Q: The target is a VOC family protein from Streptosporangiaceae: MTLGITHLVHANVVCADFDRSFDFYTRVLGARLIGRVFEFDAAADFQAILDVTGSVRCKAALLTWSDDDAATYLDLLCFADERGEPVPRTAKQPGLARLGLRVRDMTATLARIREHDVPVVAGPVTLTPMPGRHRHVLTIRDPDGTMLNLMEFPELGSGRG

The starting antibody Fv is: VH: QVQLVETGGGLVQPGGSLRLSCEASEIIIADYEMTWVRQAPGKGLEWVSLISLYAHTSLSDSLKGRFTVSRDNSKNTMNLEMNSLRAGDTAVYYCARVDLRLGDGMDVWGQGTTVTVSS VL: AIQLTQSPSSLSASVGDRVTITCQATHDIRNNLNWYQQKPGKAPKLLIYDASKLHTGVPSRFSGSGFGTTFTFTISSLQPEDIATYFCHQLENDVMIFGPGTKVEIK

Computed backbone of the complex, before any changes:
């Protein structure tokens, strides 16, 4: 008997400044808000599942780039009364390293990135993980240093959305 | 088919108490936000209370201190405790599902349960 | 706190007429506005969400538009079964508000 896992529901990103990160993901990266921004004092159940103690004031947004309700979404979370130091991660550091985000057109993506003065960490480079399969990849960071790979898959046929 | 059924309505004297229950079928109530909405005879819709996605509860300002909303996940129910009832609380009480992906719209409603407060 | 108003409070129109109802918010709510139909003795039914999106199964003669503070609900060709009261609604900061309703009747 397996655990019955069916899919990845979301990735959670903790940010130090909610408005800054919300603006980055929505205005710069084009994410859409699902529902509304939530601001709340975390209930005991929420504190327990996060393995935290004490009074916990939270601000959260569920963000998507998809019209598909089943698609993985980003859960942006801010702990309003705690100051966390960003921990910039290298590719070799164990743990969650980065998020991959698919883009339609790397040329348009680069223009957008430059328009908003987003620093480029690396790329774009073309990777060929197997014959006939190419990826154009650009690395940026979010406002707290979370590494993001912006990825184009140029082999997609005329059925591209 | 997703259904919500309200129970617990009836005739009560001013100052009395009632407990309304909203039972859901074919959905897990904890996966959604849930609300109580009431409608006095011949009047419009009036919001009563909400249980948000993060289990935060809120009530209309005029009802704070008299009403309490809660959820029992093991029974798949939402409950409304109504105390110190007044004639102005006479209404049909609906429970409804709030769906974040439908603009916080209420896409499933119960049939309502009638509360009558009369002396 | 936000308030929603509706105009007109009631109207009477013939089958086939175009019907327009306006909802006004006291501050900018972007597209966060929904429309409901309520027939006598029945629970409300969601028709339009996010100002302009048609809920599943709702006839295409219903439409909505608006952004900010002014929103419009339209029935392009009134049918006998559209006799109902229509409400606008929004949710913000865990507080839910309804407009007062617009009663639609057939002449």
């Amino acid at each position: 008997m397996t655990l019955g896992i069916t899919h990845l529901v979301h990735a959670n990103v903790v940010c130090a400044d909610f408005d800054r990160s919300f603006d980055f993901y929505t205005r710069v990266l084009g994410a859409r808000l699902i529902g509304r921004v939530f601001e709340f004092d975390a209930a005991a159940d929420f504190q327990a599942i996060l393995d935290v103690t004490g009074s916990v004031r939270c601000k959260a947004a569920l963000l998507t780039w998809s019209d598909d309700d089943a698609a993985t979404y980003l859960d942006l979370l801010c702990f309003a009364d705690e100051r966390g130091e960003p921990v910039p991660r290298t590719a070799k550091q164990p743990g969650l390293a980065r998020l991959g985000l698919r883009v339609r057109d790397m040329t348009a993506t680069l223009a957008r990135i430059r328009e908003h003065d987003v620093p480029v960490v690396a790329g774009p480079v073309t990777l060929t993980p197997m014959p006939g399969r190419h990826r154009h990849v650009l690395t940026i960071r979010d406002p707290d240093g979370t590494m993001l790979n912006l990825m184009e898959f140029p082999e997609l046929g005329s059925g591209r959305g | 088919q997703v259904q919500l059924v309200e129970t617990g309505g009836g005739l009560v004297q001013p100052g009395g108490s009632l407990r309304l229950s909203c039972e859901a079928s074919e959905i897990i109530i904890a996966d959604y936000e849930m609300t109580w909405v009431r409608q006095a005879p011949g009047k419009g819709l009036e919001w009563v209370s909400l249980i948000s996605l993060y289990a935060h509860t809120s009530l209309s300002d005029s009802l704070k201190g008299r009403f309490t909303v809660s959820r029992d996940n093991s029974k798949n129910t939402m409950n409304l405790e109504m105390n110190s009832l007044r004639a102005g609380d006479t209404a049909v009480y609906y429970c409804a599902r709030v769906d974040l992906r439908l603009g916080d719209g209420m896409d499933v409603w119960g049939q309502g349960t009638t509360v009558t407060v009369s002396s | 706190a936000i308030q929603l108003t509706q105009s007109p409070s009631s109207l009477s129109a013939s089958v086939g007429d175009r019907v327009t109802i306006t909802c006004q918010a006291t501050h900018d709510i972007r597209n966060n506005l929904n429309w409901y139909q309520q027939k006598p003795g029945k629970a409300p039914k969601l028709l339009i969400y996010d100002a302009s999106k048609l809920h599943t199964g709702v006839p295409s003669r219903f439409s909505g538009s608006g952004f900010g503070t002014t929103f419009t609900f339209t029935i392009s060709s009134l049918q006998p079964e559209d006799i109902a009261t229509y409400f606008c609604h929004q949710l913000e900061n865990d507080v839910m508000i309804f407009g007062p309703g617009t009663k639609v009747e057939i002449k």

A: All structures and binding effects here are computed, and only experiments could confirm them.

Q: What happens with H:Arg101 to Leu, H:Asp104 to Tyr and L:Asp94 to Glu? Each chain is numbered sequentially, and unprefixed residues are the target's.

A: H:Arg101 touches Ile34 and forms a salt bridge and hydrogen bond with Asp69, while both aspartates pair with Arg36. This mutant is strongly disfavored by the calculation and cannot be placed reliably. Lost charge pairing or tyrosine's bulk could be responsible.

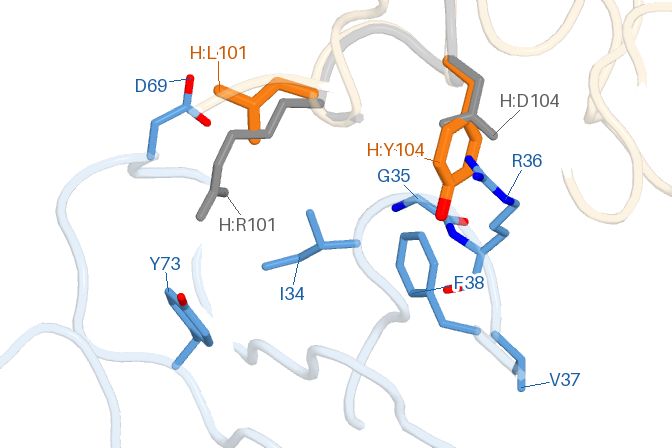
H:Asp104 to Tyr and H:Arg101 to Leu, overlaid on the template's pose near Arg36 and Asp69, with old side chains gray, new ones orange and target residues blue. These views use one predicted model apiece and draw its polar contacts as dashes; the text follows the consensus of the predictions, so the two can differ.

Q: What about H:Asp104 to Asn alone?

A: The aspartate forms a salt bridge with Arg36. Predicted affinity increases, and this mutant becomes the template. Asparagine hydrogen-bonds to Arg36 and rests against it and Gly35. With other acidic partners available to Arg36, a snug neutral amide may be worth more than another charge.

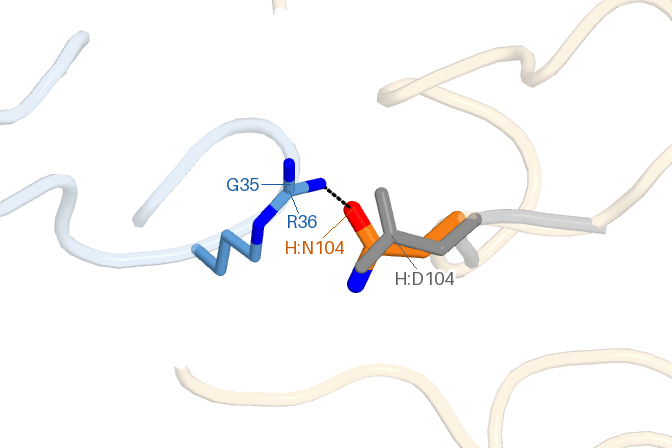
H:Asp104 to Asn beside Gly35 and Arg36.

Q: Next, H:Ser52 to Asn, H:Ala55 to Gly and L:Leu91 to Val?

A: H:Ser52 grazes Arg36, H:Ala55 has no lasting contact, and L:Leu91 leans on Arg36. Predicted affinity is essentially unchanged, so the template stays. H:Asn52 reaches Phe38, H:Gly55 remains clear of the target, and L:Val91 still meets Arg36, suggesting that a smaller aliphatic group can serve there.

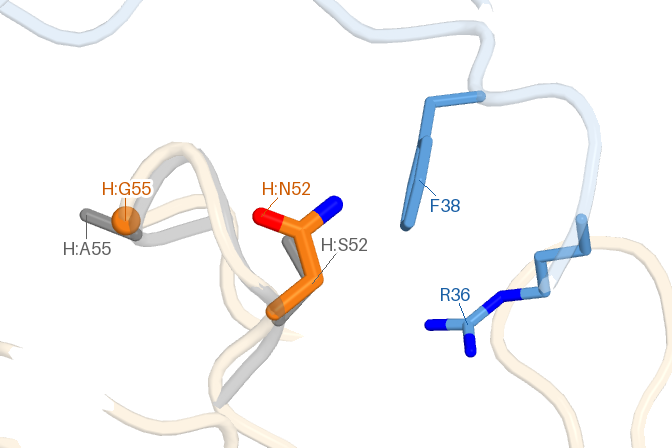
H:Ser52 to Asn and H:Ala55 to Gly, with Arg36 and Phe38.

Q: How does H:Tyr54 to Leu fare?

A: The tyrosine lies against Phe38, Phe40 and Phe46. The mutation is expected to hurt. Leucine keeps the first two but misses Phe46, and H:Leu53 loses Phe38. A broad aromatic ring probably spans this phenylalanine cluster better.

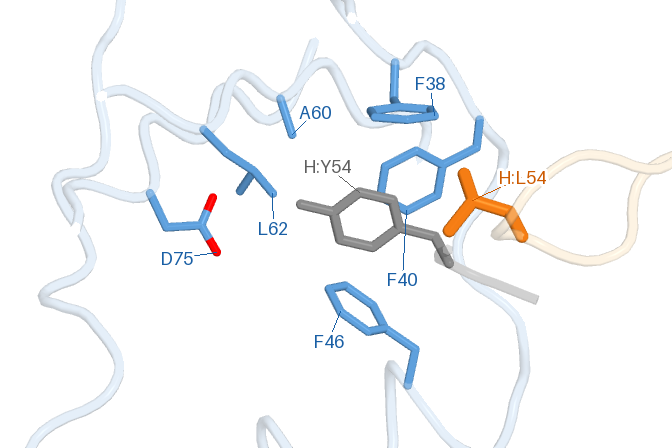
H:Tyr54 to Leu near Phe38, Phe40 and Phe46.

Q: And H:Leu53 to Lys, H:His56 to Ile and L:Leu91 to Trp?

A: The leucines contact Phe38 and Arg36 respectively, while H:His56 has no steady partner. Predicted affinity decreases sharply, and no dependable binding arrangement emerges. A charge beside Phe38 or a large ring crowding Arg36 might explain it, but neither is tested alone.

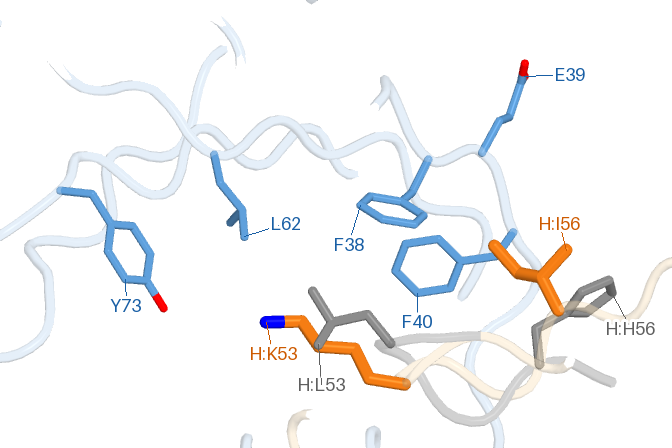
H:Leu53 to Lys and H:His56 to Ile, with Phe38, Glu39 and Phe40.

Q: What of H:Ser52 to Met, H:Leu53 to Ile and H:Ala55 to Gly?

A: In the template, H:Ser52 brushes Arg36, H:Leu53 contacts Phe38, and H:Ala55 stands apart. The calculation favors this mutant, making it the new template. Methionine and isoleucine keep those partners, and glycine skims Ala43. Elsewhere, L:Asn93 gains backbone-mediated hydrogen bonds with Arg36 and Glu39, while L:Asp94 loses its salt bridge to Arg36. The mutations may together reseat the heavy chain's CDR2 loop and let the light chain fit better.

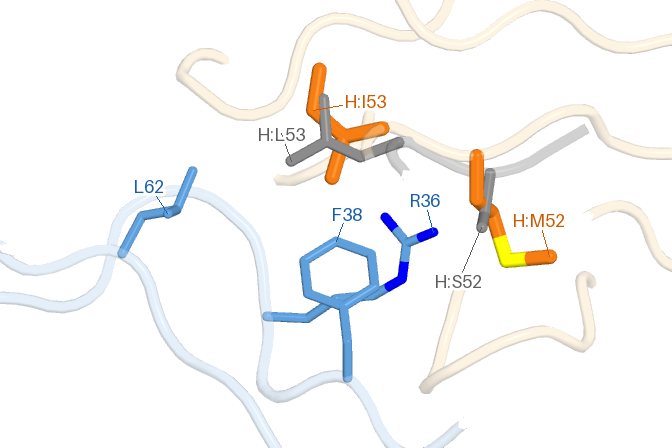
H:Leu53 to Ile and H:Ser52 to Met near Arg36 and Phe38.

Q: Now H:Met52 to Asn, H:His56 to Phe and H:Asp99 to Asn?

A: H:Met52 grazes Arg36, H:His56 now rests on Phe40, and H:Asp99 has no stable contact. The combination is expected to hurt. H:Asn52 meets Phe38, H:Phe56 keeps Phe40, and H:Asn99 stays unengaged. The L:Asp94 salt bridge returns, but H:Glu33 loses Phe38, and H:Asn104 loses its Gly35 hydrogen bond and close fit against Arg36. That loosening may be the cost.

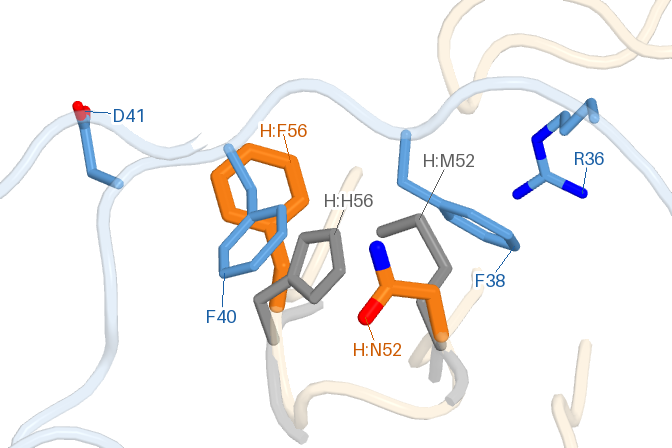
H:His56 to Phe and H:Met52 to Asn, with Arg36, Phe38 and Phe40.

Q: Suppose H:Met52 to Asn and H:His56 to Phe come with H:Tyr54 to Phe?

A: Positions 52 and 56 start as before. H:Tyr54 contacts the three phenylalanines and Ala60, and hydrogen-bonds to Asp75. Predicted affinity decreases substantially. H:Asn52 again meets Phe38 and H:Phe56 extends along Phe40 to Ala43, but H:Phe54 loses Phe46 and Asp75. H:Glu33, H:Asn104 and L:Asp94 shift as in the previous mutant. The added contacts apparently cannot offset these losses.

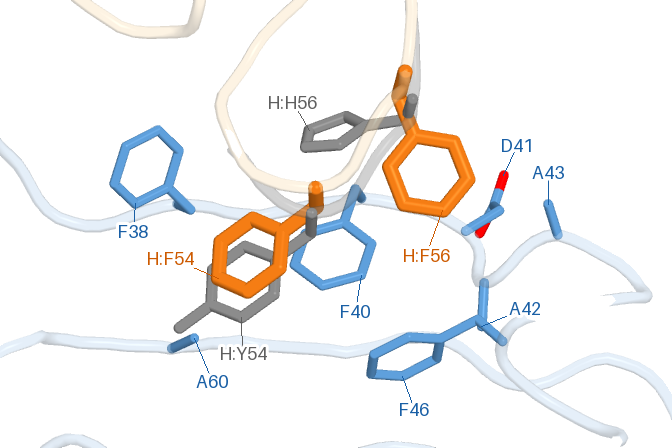
H:Tyr54 to Phe and H:His56 to Phe near Phe38, Phe40, Ala43 and Phe46.

Q: What does H:Asn104 to Thr do?

A: The asparagine nestles against Gly35 and Arg36, hydrogen-bonding to both. The calculation heavily disfavors the mutation. Threonine only brushes Arg36, and H:Leu100 loses Ile34, although H:Met52 gains Phe38 and Phe40. The shorter, branched side chain probably cannot reproduce the amide's hydrogen bonds.

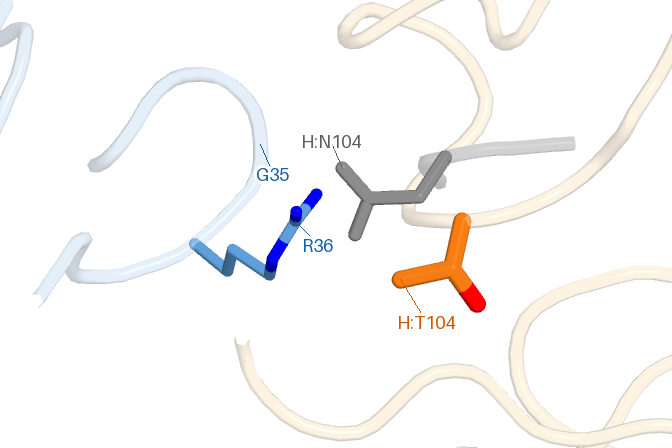
H:Asn104 to Thr beside Gly35 and Arg36.

Q: How about H:Glu33 to Pro, H:Gly55 to Glu and H:Arg101 to Lys?

A: H:Glu33 pairs with Arg36 and touches Phe38, H:Gly55 skims Ala43, and H:Arg101 holds Ile34 and Asp69. This mutant is expected to hurt greatly, and its placement is uncertain. Proline cannot form a salt bridge, and lysine lacks arginine's flat hydrogen-bonding group, but the individual effects cannot be separated.

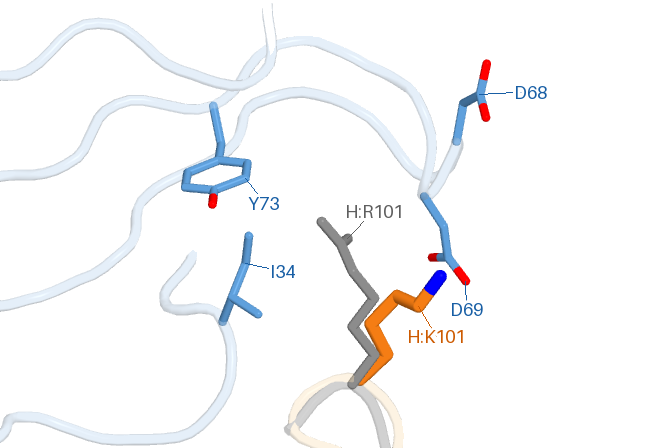
H:Arg101 to Lys, overlaid on the template's pose near Ile34 and Asp69.

Q: And H:Tyr54 to Phe by itself?

A: The tyrosine's ring contacts Phe38, Phe40, Phe46 and Ala60, and its hydroxyl bonds to Asp75. The calculation is about neutral, and the template is retained. Phenylalanine keeps those ring contacts, while Phe38 exchanges H:Glu33 for H:Met52. In this setting, the ring seems to matter more than the hydroxyl.

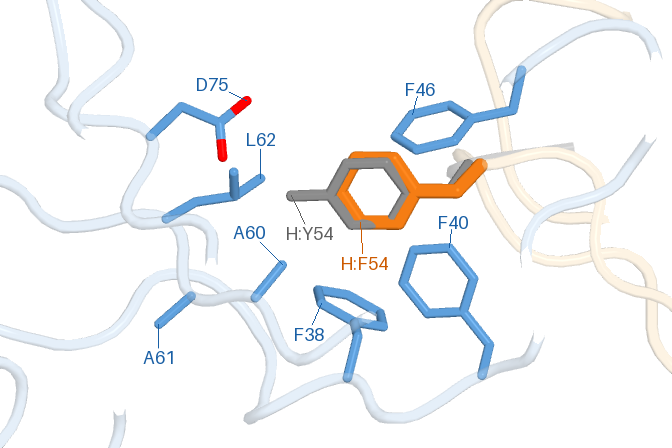
H:Tyr54 to Phe, with Phe38, Phe40, Phe46, Ala60 and Asp75.

Q: What follows from H:Leu50 to Gly, H:Ile53 to Thr and L:Asn93 to His?

A: H:Leu50 lightly touches Arg36, H:Ile53 sits against Phe38, and L:Asn93 hydrogen-bonds with Arg36 and Glu39. Predicted affinity decreases. Threonine keeps Phe38, but the glycine and histidine make no lasting contact. H:Glu33 and H:Asn104 also lose some packing, while H:Tyr54 settles against Asp75 and the L:Asp94 salt bridge returns. Losing the L:Asn93 hydrogen bonds plausibly contributes.

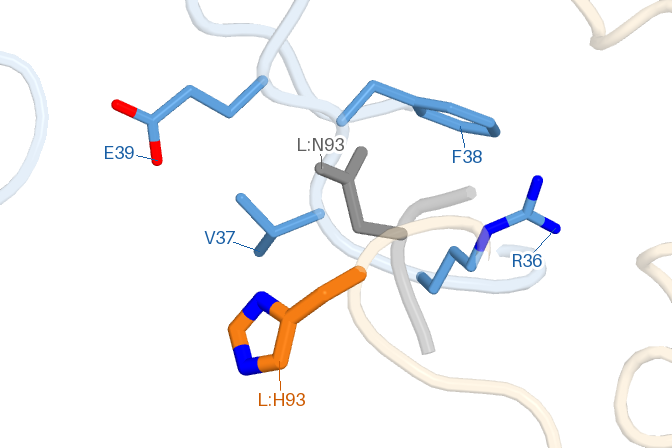
L:Asn93 to His near Arg36 and Glu39.

Q: What about H:Gly55 to Ser, H:Leu100 to Met and H:Asn104 to His?

A: H:Gly55 grazes Ala43. H:Leu100 lies against Ile34, Gly35 and Phe38, bonding backbone to backbone with Gly35, and H:Asn104 grips Gly35 and Arg36. The mutant is strongly disfavored by the calculation, with no trustworthy model of the complex. Reshaping two side chains around Gly35 may spoil a close fit.

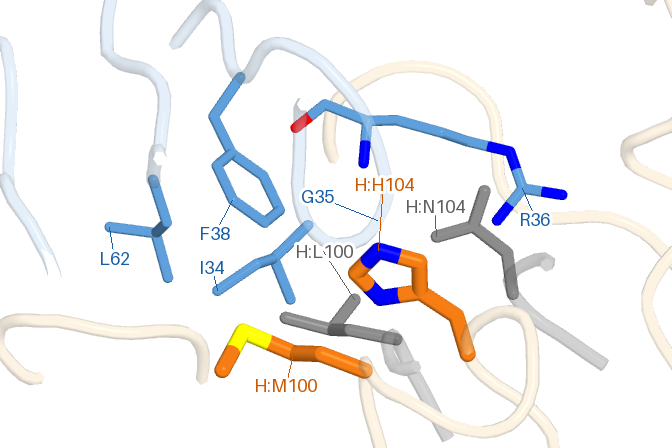
H:Leu100 to Met and H:Asn104 to His, with Ile34, Gly35, Arg36 and Phe38.

Q: And H:Glu33 to Arg, H:Gly55 to Ser and H:Arg101 to Trp?

A: H:Glu33 and H:Arg101 form salt bridges with Arg36 and Asp69 respectively, and H:Gly55 skims Ala43. Predicted affinity decreases steeply, and the binder's position is unresolved. Arginine at 33 would likely repel Arg36, and tryptophan offers Asp69 no charge, though neither can be blamed alone.

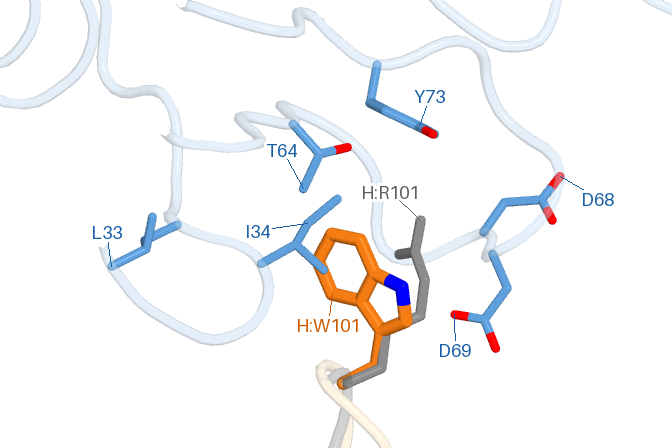
H:Arg101 to Trp, overlaid on the template's pose near Ile34 and Asp69.

Q: What does H:Met52 to Asn do alone?

A: Methionine makes only glancing contact with Arg36. The mutation is expected to hurt. Asparagine meets Phe38 and the L:Asp94 salt bridge returns, but H:Glu33 loses Phe38 and L:Asn93 loses its hydrogen bonds. Earlier disfavored H:Asn52 mutants keep those bonds, so the contacts are an incomplete explanation. Methionine may act indirectly, by positioning its neighbors.

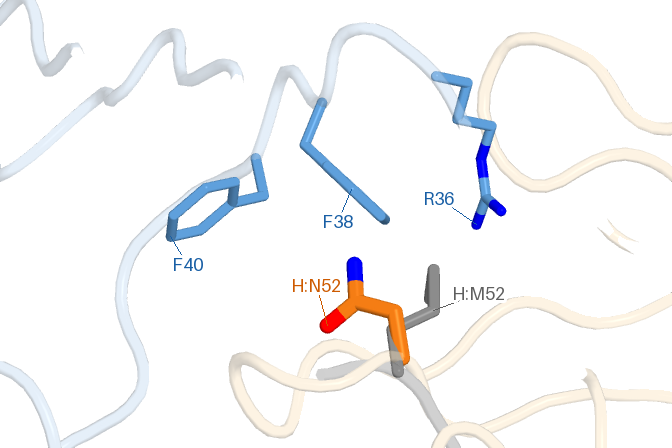
H:Met52 to Asn near Arg36, Phe38 and Phe40.

Q: Which design comes out best overall?

A: The template carrying H:Ser52 to Met, H:Leu53 to Ile, H:Ala55 to Gly and H:Asp104 to Asn. Its predicted affinity is far above the starting design's, with moderate confidence in the modelled interface.

Its sequence is: VH: QVQLVETGGGLVQPGGSLRLSCEASEIIIADYEMTWVRQAPGKGLEWVSLIMIYGHTSLSDSLKGRFTVSRDNSKNTMNLEMNSLRAGDTAVYYCARVDLRLGNGMDVWGQGTTVTVSS VL: AIQLTQSPSSLSASVGDRVTITCQATHDIRNNLNWYQQKPGKAPKLLIYDASKLHTGVPSRFSGSGFGTTFTFTISSLQPEDIATYFCHQLENDVMIFGPGTKVEIK

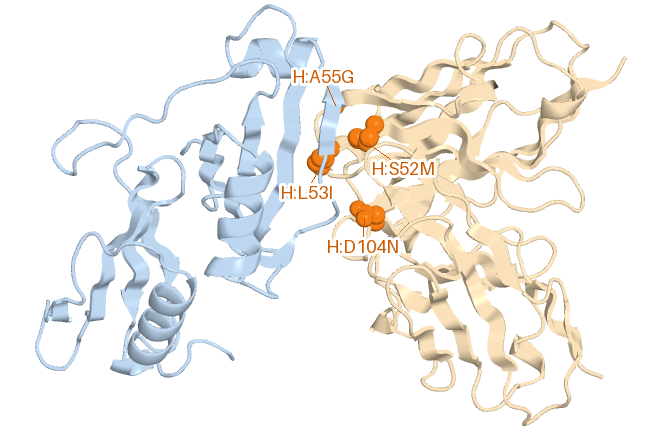
The final complex, with the target pale blue, the binder pale orange and side chains that differ from the start as orange spheres.

Q: What does this target want from a binder?

A: The predictions favor an aromatic ring at H:54, tyrosine or phenylalanine, across Phe38, Phe40 and Phe46, with nonpolar H:Met52 and H:Ile53 beside it. At the Ile34 to Arg36 loop, they favor the neutral amide of H:Asn104. The best design also keeps H:Leu100 against that loop, acidic H:Glu33 and aliphatic L:Leu91 at Arg36, basic H:Arg101 at Asp69, and L:Asn93 bonding to Arg36 and Glu39, though these are only varied in combination.

The predictions argue against leucine at H:54, threonine at H:104, asparagine in place of H:Met52, and combinations that disturb H:Glu33 or H:Arg101. More salt bridges are not automatically better: both favored steps give one up and gain hydrogen bonds and packing around Arg36.